Designing a minibinder for a Streptomyces nodulation S family protein

The target is a nodulation S family protein from an unclassified Streptomyces, and the sequence used here may represent one domain of it.

Target sequence: MWRCRPIPGALDTSAYERERVAATTRWVRETLGGTDFTVVEPGACEGALTAPLRASGLTVTATEPHDEFRRRLSGRLGTTGLTADTLEELASKRHFPADAYLLAEIFYYIDDISVVDGLPTDLLLITSSPEFIESSLLPWFSGPGKGKWRLTGRRTLVPPRMDFLVEGVAYQRKRGSVGLVCRRN

The binder is a 91-residue miniprotein with three helices at the interface.

Starting binder sequence: MSLKELIGKLMANNKDIKPGATPEEIYEEFMEDLKEALDYLEEKIKNPGDLDEETVKDYQKQYEDVQKLYDKLQTPEGRKIFLEVMEKKLQ

The two are predicted to dock like this:
């Protein structure tokens, strides 16, 4: 099931999420070297990352196949640059070439990482938890994906910390976010 | 909310308890988690960078809440309550 937030609890619009979004936005801009670039953001959900990316000056096309999430996104940001394409459709149809595809927190829902091979871009900007990076993504890009993609960057965006609250409850262990830069060979 | 209720909710929402862990081991790990959170929150409050004021204010509130919880759990009574909650949860 596609989900806007891979980690449940009261951290959805929390300080943690605001920090993660700020760090991701800064990382994307730093990696691209400016704002005169096009980005496709599959799985944009409700547009929490889409909004600050566009506000920073990037040209962002967002895709979200889930009707309710896409409705909320369009209510927030309008329909310009928004489609219902799945990651698989983006890879097969190739209608949206871009300087980069931003694959933020979406691989938890993807059975076959090789779907990225079809994306019409030479640059993948991937974010995931450190645990998922180590257990799934790095092994794939070092093994099956090595012939098509070259890992050129890795950066901690939010270090693992014991995501808190307390009176708003939550507690959550060892989340964090790591960005990977993968360039097509 | 009572300390007992708070512990119960915190541990229910974020279950990452290793199989076979004793209540004492869970307590010690949780206390370390609180300590690391205090260190992280203090750093972000002191050096917010490009975090907005709302985020920093939320972190300040979390720091206060975590500090109070940490202090309560360091007492023999707080530790006892934590262990009792975890003993029931593991049954």
């Amino acid at each position: 099931m596609w989900r806007c937030r891979p980690i449940p609890g009261a951290l959805d619009t929390s300080a943690y999420e605001r920090e993660r979004v700020a760090a991701t936005t800064r990382w994307v801009r730093e990696t691209l070297g400016g704002t005169d670039f096009t980005v496709v953001e599959p799985g944009a959900c409700e547009g929490a990352l889409t909004a600050p990316l566009r506000a920073s000056g990037l040209t962002v096309t967002a895709t979200e196949p889930h009707d309710e999430f896409r409705r909320r996104l369009s209510g927030r940001l309008g329909t310009t640059g928004l489609t219902a394409d799945t990651l698989e459709e983006l890879a097969s149809k190739r209608h949206f070439p871009a300087d980069a595809y931003l694959l933020a927190e979406i691989f938890y829902y993807i059975d076959d990482i090789s779907v990225v091979d079809g994306l019409p871009t030479d640059l993948l900007l991937i974010t995931s938890s450190p645990e998922f990076i180590e257990s799934s993504l790095l092994p794939w890009f070092s093994g099956p994906g090595k012939g098509k993609w070259r890992l050129t960057g890795r950066r901690t965006l939010v270090p693992p910390r014991m995501d808190f609250l307390v009176e708003g409850v939550a507690y959550q262990r060892k989340r964090g976010s790591v960005g990977l830069v993968c360039r097509r060979n | 909310m009572s300390l007992k209720e708070l512990i119960g909710k915190l541990m229910a929402n974020n279950k990452d308890i290793k199989p076979g862990a004793t209540p004492e081991e869970i307590y010690e790990e949780f206390m370390e988690d609180l300590k690391e959170a205090l260190d992280y929150l203090e750093e972000k409050i002191k050096n917010p960078g490009d975090l907005d004021e709302e985020t920093v204010k939320d972190y300040q509130k979390q720091y206060e809440d975590v500090q109070k919880l940490y202090d309560k759990l360091q007492t023999p009574e707080g530790r006892k309550i934590f262990l009792e909650v975890m003993e029931k949860k593991l049954q």

The site on the target has a helical part, including Ala15, Arg18, Glu19 and Arg26, and a stretch of strands and loops from Val158 to Arg173. All structures and binding effects described here come from computation, and none was measured in a laboratory.

Each mutant is compared with the template, the best design so far, beginning with the starting binder. Swaps are always in the binder: p.Phe30Gln replaces its Phe30 with glutamine.

1. With p.Phe30Gln and p.Asp58Asn, does the binder become less sticky toward the target? Yes, it is predicted to be less sticky. In the template, Phe30 in helix 2 rests against the target's Tyr171, and Asp58 in helix 3 forms a salt bridge with the target's Arg18. The mutant cannot be placed reliably on the target, so its contacts are unknown. Glutamine gives up an aromatic surface, and asparagine keeps aspartate's shape without its charge. Either loss could matter, and the pair cannot tell us which does. The template stays.

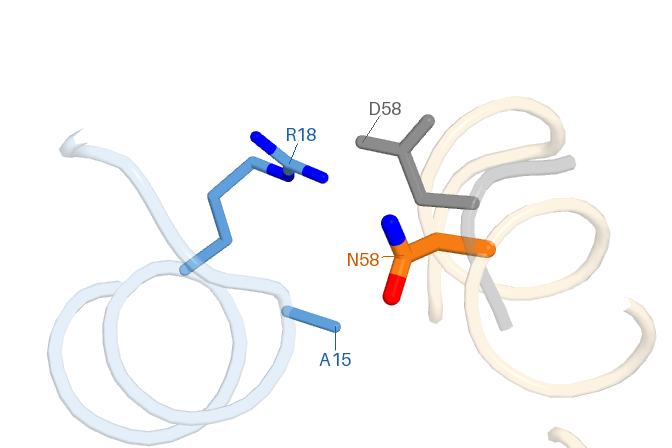
The p.Asp58Asn swap near the target's Ala15 and Arg18, with the old side chain in gray, the new one in orange and target residues in blue. Each close-up shows one of several predicted models, with close polar atoms joined by dashes; some don't hold up in repeat predictions, and the text doesn't count them.

2. If p.Tyr40Ala were adopted, would it be worth keeping for binding purposes? No, predicted binding declines with it. Tyr40 in helix 2 hydrogen-bonds to the target's Glu19 and lies against Pro159 and Arg161, linking the helical part of the site to the rest. With alanine, no dependable binding arrangement emerges. A methyl group can supply neither the ring's surface nor its hydroxyl, which probably explains the decline. Tyr40 is retained.

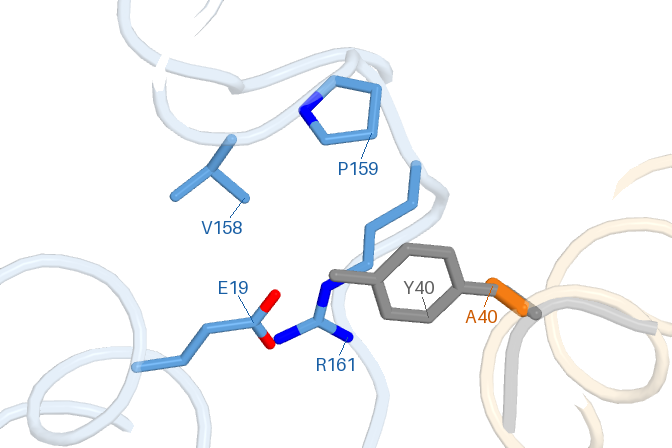
The p.Tyr40Ala mutant laid onto the template's pose, beside the target's Glu19, Val158, Pro159 and Arg161.

3. Does the p.Asp52Met mutant retain less affinity for the target than the template? Yes, it is expected to retain less. Asp52 sits in the loop before helix 3 and only grazes the target's Arg18, while the mutant's position on the target is uncertain. So faint a contact hardly explains the result. Aspartate may stabilize the loop or provide helpful negative charge near the arginine, and methionine is poorly suited to either job. The swap is dropped.

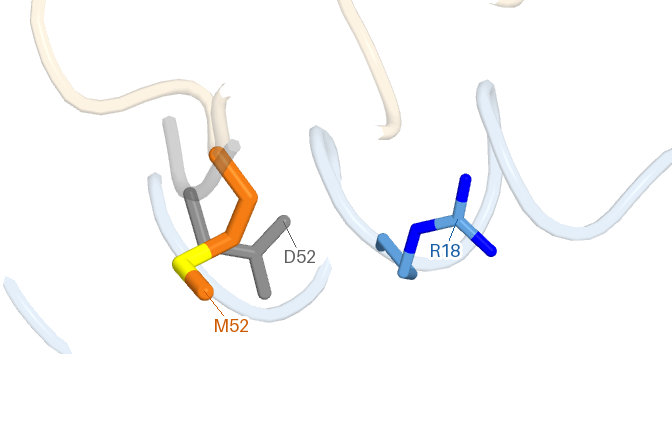
The p.Asp52Met swap beside the target's Arg18.

4. Does the mutant with p.Leu6Arg and p.Glu54Lys bind less or more avidly than the template? More avidly, by prediction. In helix 1, Leu6 leans on the target's Val166, whereas Arg6 just brushes Gly168. In helix 3, Glu54 forms a salt bridge with the target's Arg18; Lys54 still lies against that arginine but brings like charges together. Elsewhere, binder Tyr40 now nestles against the target's Glu19, but Asp33 loses its hydrogen bond and packing with the target's Tyr171, and Gln62 loses its hydrogen bond to the backbone of the target's Leu165. These contacts do not account for the gain, and neither swap can be credited alone. Both enter the new template.

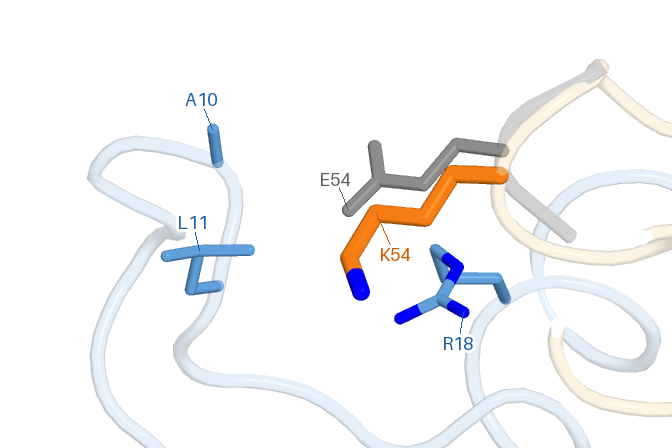
The p.Glu54Lys swap with the target's Ala10, Leu11 and Arg18.

5. Suppose someone claims that p.Gln67Lys would impair recognition of the target. Is that true? No, predicted recognition stays about steady. Position 67 in helix 3 makes no lasting contact with the target as either glutamine or lysine. Both are flexible, polar and comfortable in helices, so the added charge plausibly has little to act on. The template keeps Gln67.

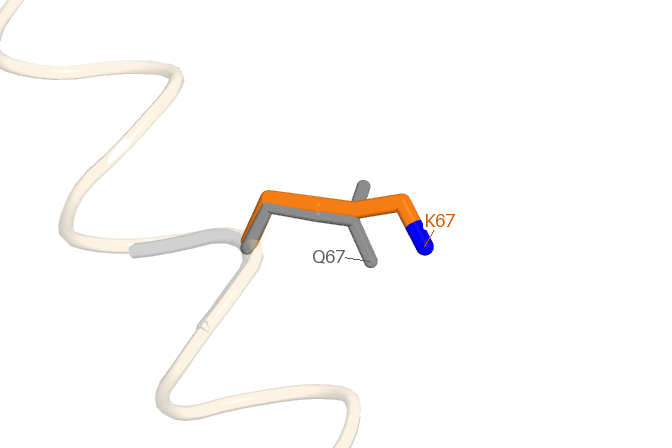
The p.Gln67Lys swap, with no target residue close enough to be drawn.

6. Is the mutant with p.Phe30Tyr and p.Lys44Asp predicted to be the better binder? No, it is predicted to be far worse. In this template, Phe30 lightly touches the target's Met162, and Lys44, also in helix 2, lies against the target's Glu19 and forms a salt bridge with it. The mutant has no trustworthy modelled placement. Aspartate would turn that attraction into repulsion, making it the natural suspect, although tyrosine's extra hydroxyl might also fit badly at position 30. Neither swap is kept.

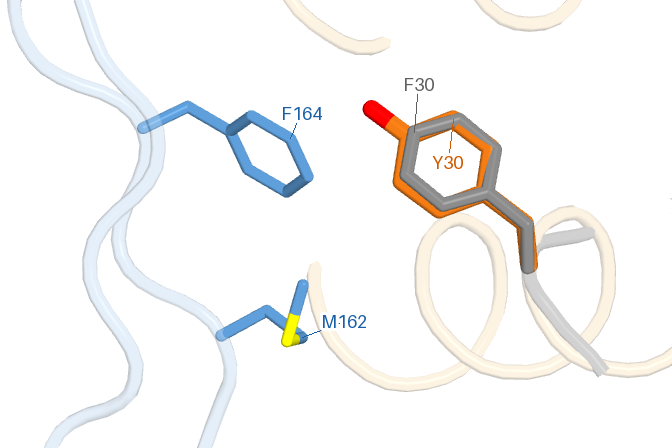
The p.Phe30Tyr swap, with the mutant laid onto the template's pose, near the target's Met162 and Phe164.

7. With p.Lys54Glu and p.Tyr59Val, does the binder become less sticky toward the target? Yes, much less sticky in the prediction. The first swap restores the starting glutamate beside the target's Arg18. The second removes a helix 3 tyrosine that sits against the target's Ala15 and hydrogen-bonds to its backbone, as well as to Glu19 and Arg161. The mutant's own contacts cannot be established. Valine is short and has no side-chain hydrogen-bonding group, so the loss of Tyr59 is the likelier cause, though undoing Lys54 may contribute. The template is unchanged.

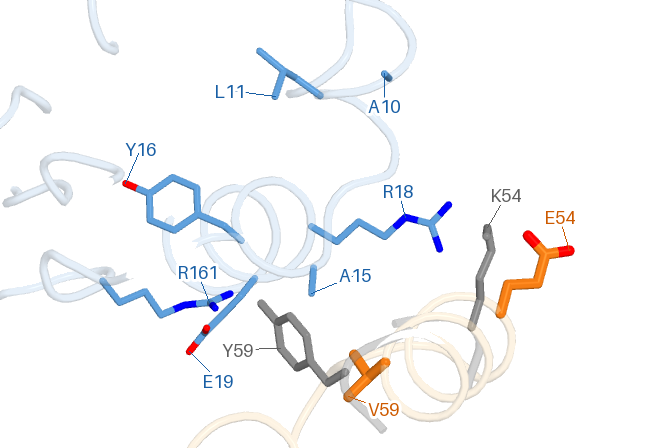
The p.Tyr59Val and p.Lys54Glu swaps among target residues including Ala15, Tyr16, Arg18, Glu19 and Arg161.

8. Would p.Leu51Met together with p.Tyr59Leu be worth keeping for binding purposes? No, computed binding declines sharply. Leu51, in the loop before helix 3, rests on the target's Glu19, next to the hydrogen bonds made by Tyr59. Again, no convincing complex emerges. Leucine is larger than valine but equally unable to replace tyrosine's hydroxyl. The shared decline suggests that position 59 needs more than hydrophobic bulk, although each mutant carries a second swap. Leu51 and Tyr59 stay.

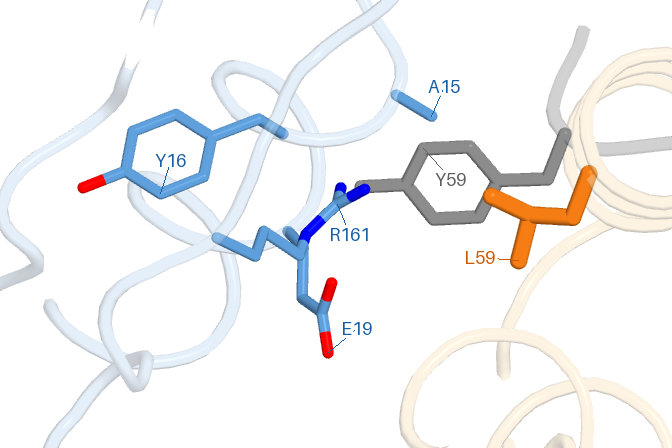
The p.Tyr59Leu swap with the target's Ala15, Tyr16, Glu19 and Arg161.

9. Does the p.Asp58Gln mutant retain less affinity than the template? Yes, its predicted affinity is lower. The salt bridge from Asp58 to the target's Arg18 gives way to a hydrogen bond from neutral Gln58. The longer side chain also touches the target's Ala15 and Val166 and hydrogen-bonds to the Ala15 backbone. These additions apparently fail to repay the lost charge, a reading that also fits the asparagine in mutant 1. Asp58 is retained.

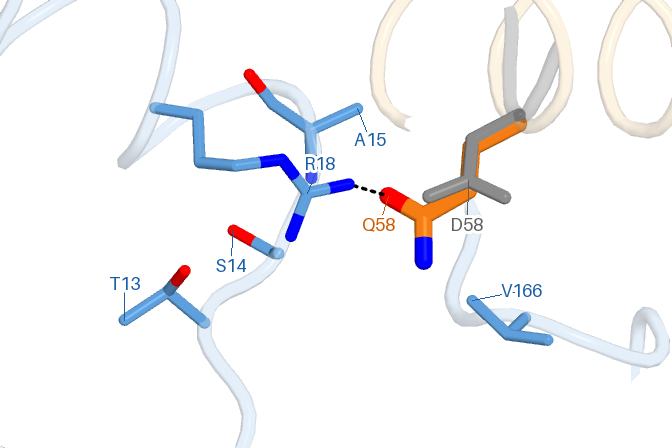
The p.Asp58Gln swap with the target's Thr13, Ser14, Ala15, Arg18 and Val166.

10. Does the p.Lys44Tyr mutant bind less or more avidly than the template? Far less avidly, according to the prediction. Tyr44 still lies against the target's Glu19, but offers a hydrogen bond where lysine offers a salt bridge. This single swap shows that the position matters in the model. Together with the aspartate in mutant 6, it suggests that Glu19 needs a positive partner here. The template keeps Lys44.

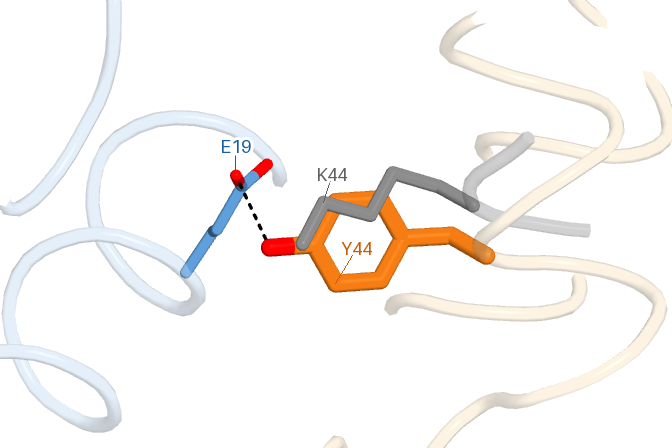
The p.Lys44Tyr swap beside the target's Glu19.

11. Is it true that p.Leu34Met would impair recognition of the target? No, recognition is predicted to improve. Leu34 in helix 2 presses against the target's Phe164, while Met34 makes light contact with both Phe164 and Met162. Such slight contacts do not clearly explain the gain. Methionine is hydrophobic but unbranched and flexible, so it may settle more easily along this nonpolar patch. Met34 joins the template.

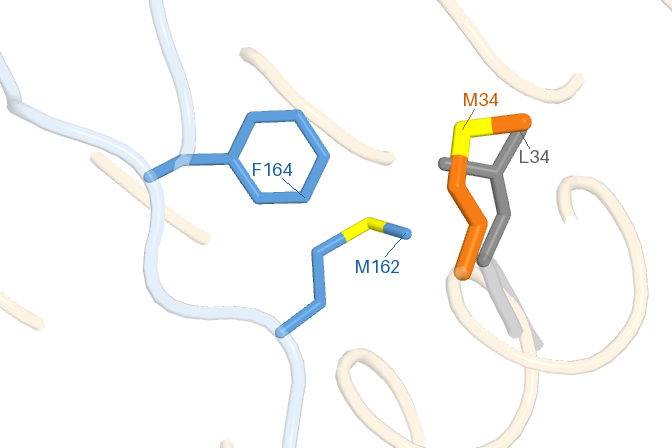
The p.Leu34Met swap with the target's Met162 and Phe164.

12. Is the mutant with p.Asn14Gln and p.Ala37Ile predicted to be the better binder? No, it is predicted to be comparable. Asn14, in the loop after helix 1, hydrogen-bonds to the target's Tyr171, whereas the longer Gln14 simply rests against it. In helix 2, Ala37 skims the target's Met162, and the bulkier Ile37 reaches Arg161. New packing may offset the lost hydrogen bond, or both swaps may matter little. Neither is carried forward.

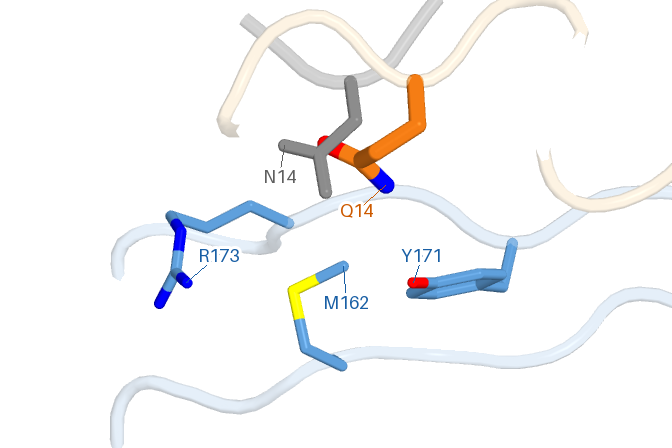
The p.Asn14Gln swap near the target's Met162, Tyr171 and Arg173.

13. With p.Met34Glu and p.Asp65Glu, does the binder become less sticky? Yes, it is expected to be much less sticky. Glu34 keeps a faint contact with the target's Phe164 but no longer touches Met162. In helix 3, Asp65 has no consistent partner, while Glu65 hydrogen-bonds to the backbone of the target's Gly168. Binder Asn14 also loses its hydrogen bond to the target's Tyr171, and Phe30 its packing against the target's Met162. Placing a carboxylate beside a nonpolar patch is probably the main cost, though the swaps are not separated. The template stands.

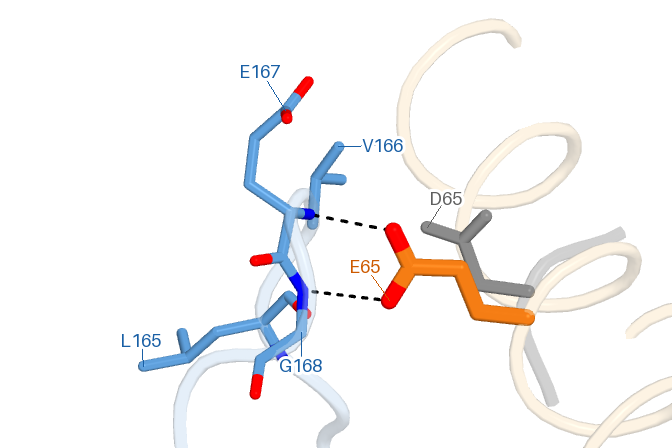
The p.Asp65Glu swap with the target's Leu165, Val166, Glu167 and Gly168.

14. If p.Tyr40Lys were adopted, would it be worth keeping? No, modelled binding declines. Lysine might be expected to pair with the target's Glu19, yet it makes no stable contact, and tyrosine's hold on Glu19, Pro159 and Arg161 disappears. Other binder contacts shift: Phe30 moves from the target's Met162 to Phe164, and Asp33 regains its packing and hydrogen bond with the target's Tyr171 as Asn14 loses its own bond there. As with alanine, the missing ring and hydroxyl seem to be the problem. Tyr40 stays.

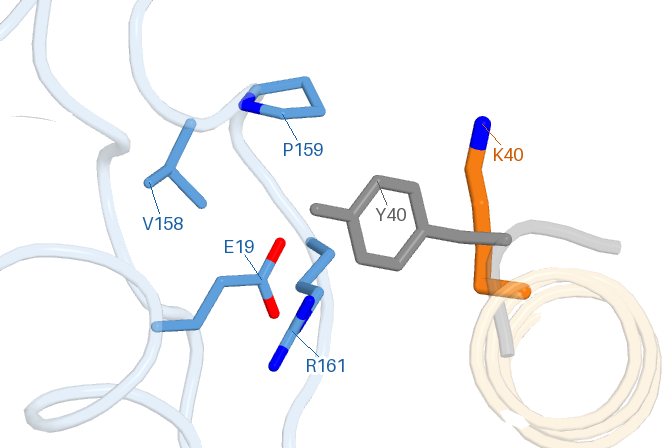
The p.Tyr40Lys swap with the target's Glu19, Val158, Pro159 and Arg161.

15. Does the p.Asp16Glu mutant retain less affinity than the template? No, it is predicted to hold more. At this position in the loop after helix 1, both acids lie against the target's Arg173 and form a salt bridge with it. The new contact is elsewhere, as binder Ala37 settles against the target's Met162. Glutamate's extra methylene may let the salt bridge form while helix 2 sits more snugly. Glu16 enters the template.

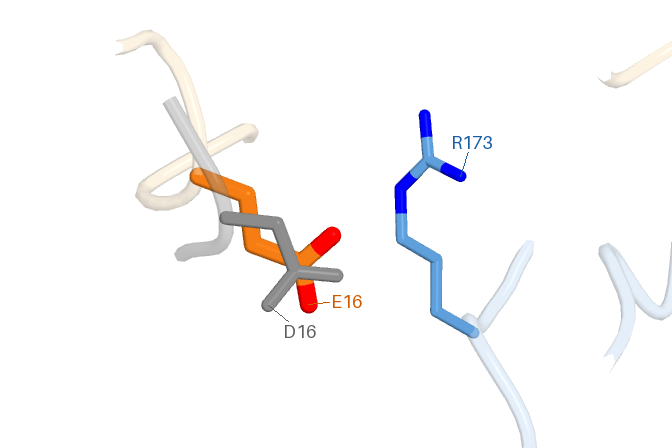
The p.Asp16Glu swap beside the target's Arg173.

16. Does the p.Lys72Gln mutant bind less or more avidly than the template? It is predicted to bind far less avidly. Neither side chain at this helix 3 position keeps in touch with the target, so direct contacts offer no explanation. Binder Glu16 gains a salt bridge to the target's Arg175, but Met34 and Ala37 lose their packing against the target's Phe164 and Met162, respectively. Lys72 may help indirectly, through the binder's fold or charge balance. The swap is dropped.

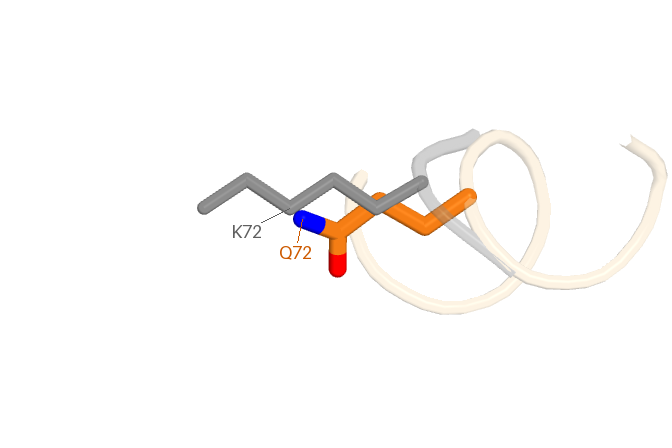
The p.Lys72Gln swap, with no target residue near enough to be drawn.

The best design overall is mutant 15, which carries p.Leu6Arg, p.Asp16Glu, p.Leu34Met and p.Glu54Lys. It is predicted to bind far better than the starting binder, and its interface is modelled with confidence.

Final binder sequence: MSLKERIGKLMANNKEIKPGATPEEIYEEFMEDMKEALDYLEEKIKNPGDLDEKTVKDYQKQYEDVQKLYDKLQTPEGRKIFLEVMEKKLQ

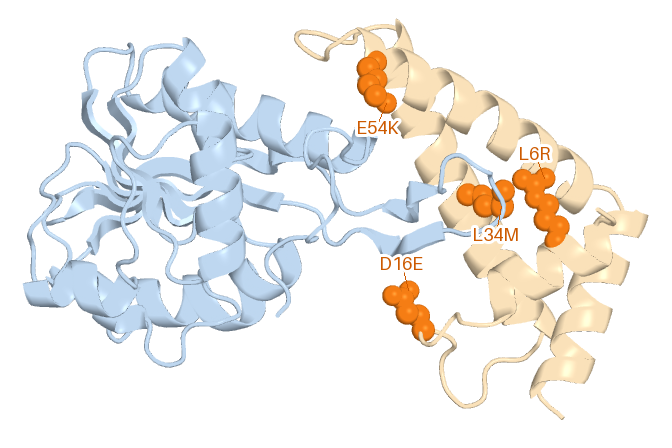
The whole final complex, with the target in pale blue, the binder in pale orange and the side chains that differ from the start as orange spheres.

What, then, does this target want from a binder? Around its Glu19 and Arg161, the predictions favor a positive charge at binder position 44 and tyrosines, able both to pack and to hydrogen-bond, at 40 and 59. The evidence for 59 comes only from paired swaps. For its arginines, they favor aspartate at 58, facing Arg18, and glutamate over aspartate at 16, facing Arg173. In the final model, binder Asp33 also pairs with Arg173, and Asp50 with Arg26, though neither was varied.

The target's Met162, Phe164 and Tyr171 form a largely nonpolar surface, covered by binder Leu10, Phe30, Met34, Ala37 and Val66, with methionine preferred to leucine at 34. Arg6, which ends up hydrogen-bonded to the backbone of the target's Gly168, and Lys54 are supported only as a pair.

The predictions argue against removing the interface tyrosines, neutralizing positions 44 or 58, and probably placing an acid at 34. They also favor keeping Asp52 and Lys72, which have little or no target contact. Added contacts alone are no guarantee of better predicted binding, especially when they cost a well-placed salt bridge.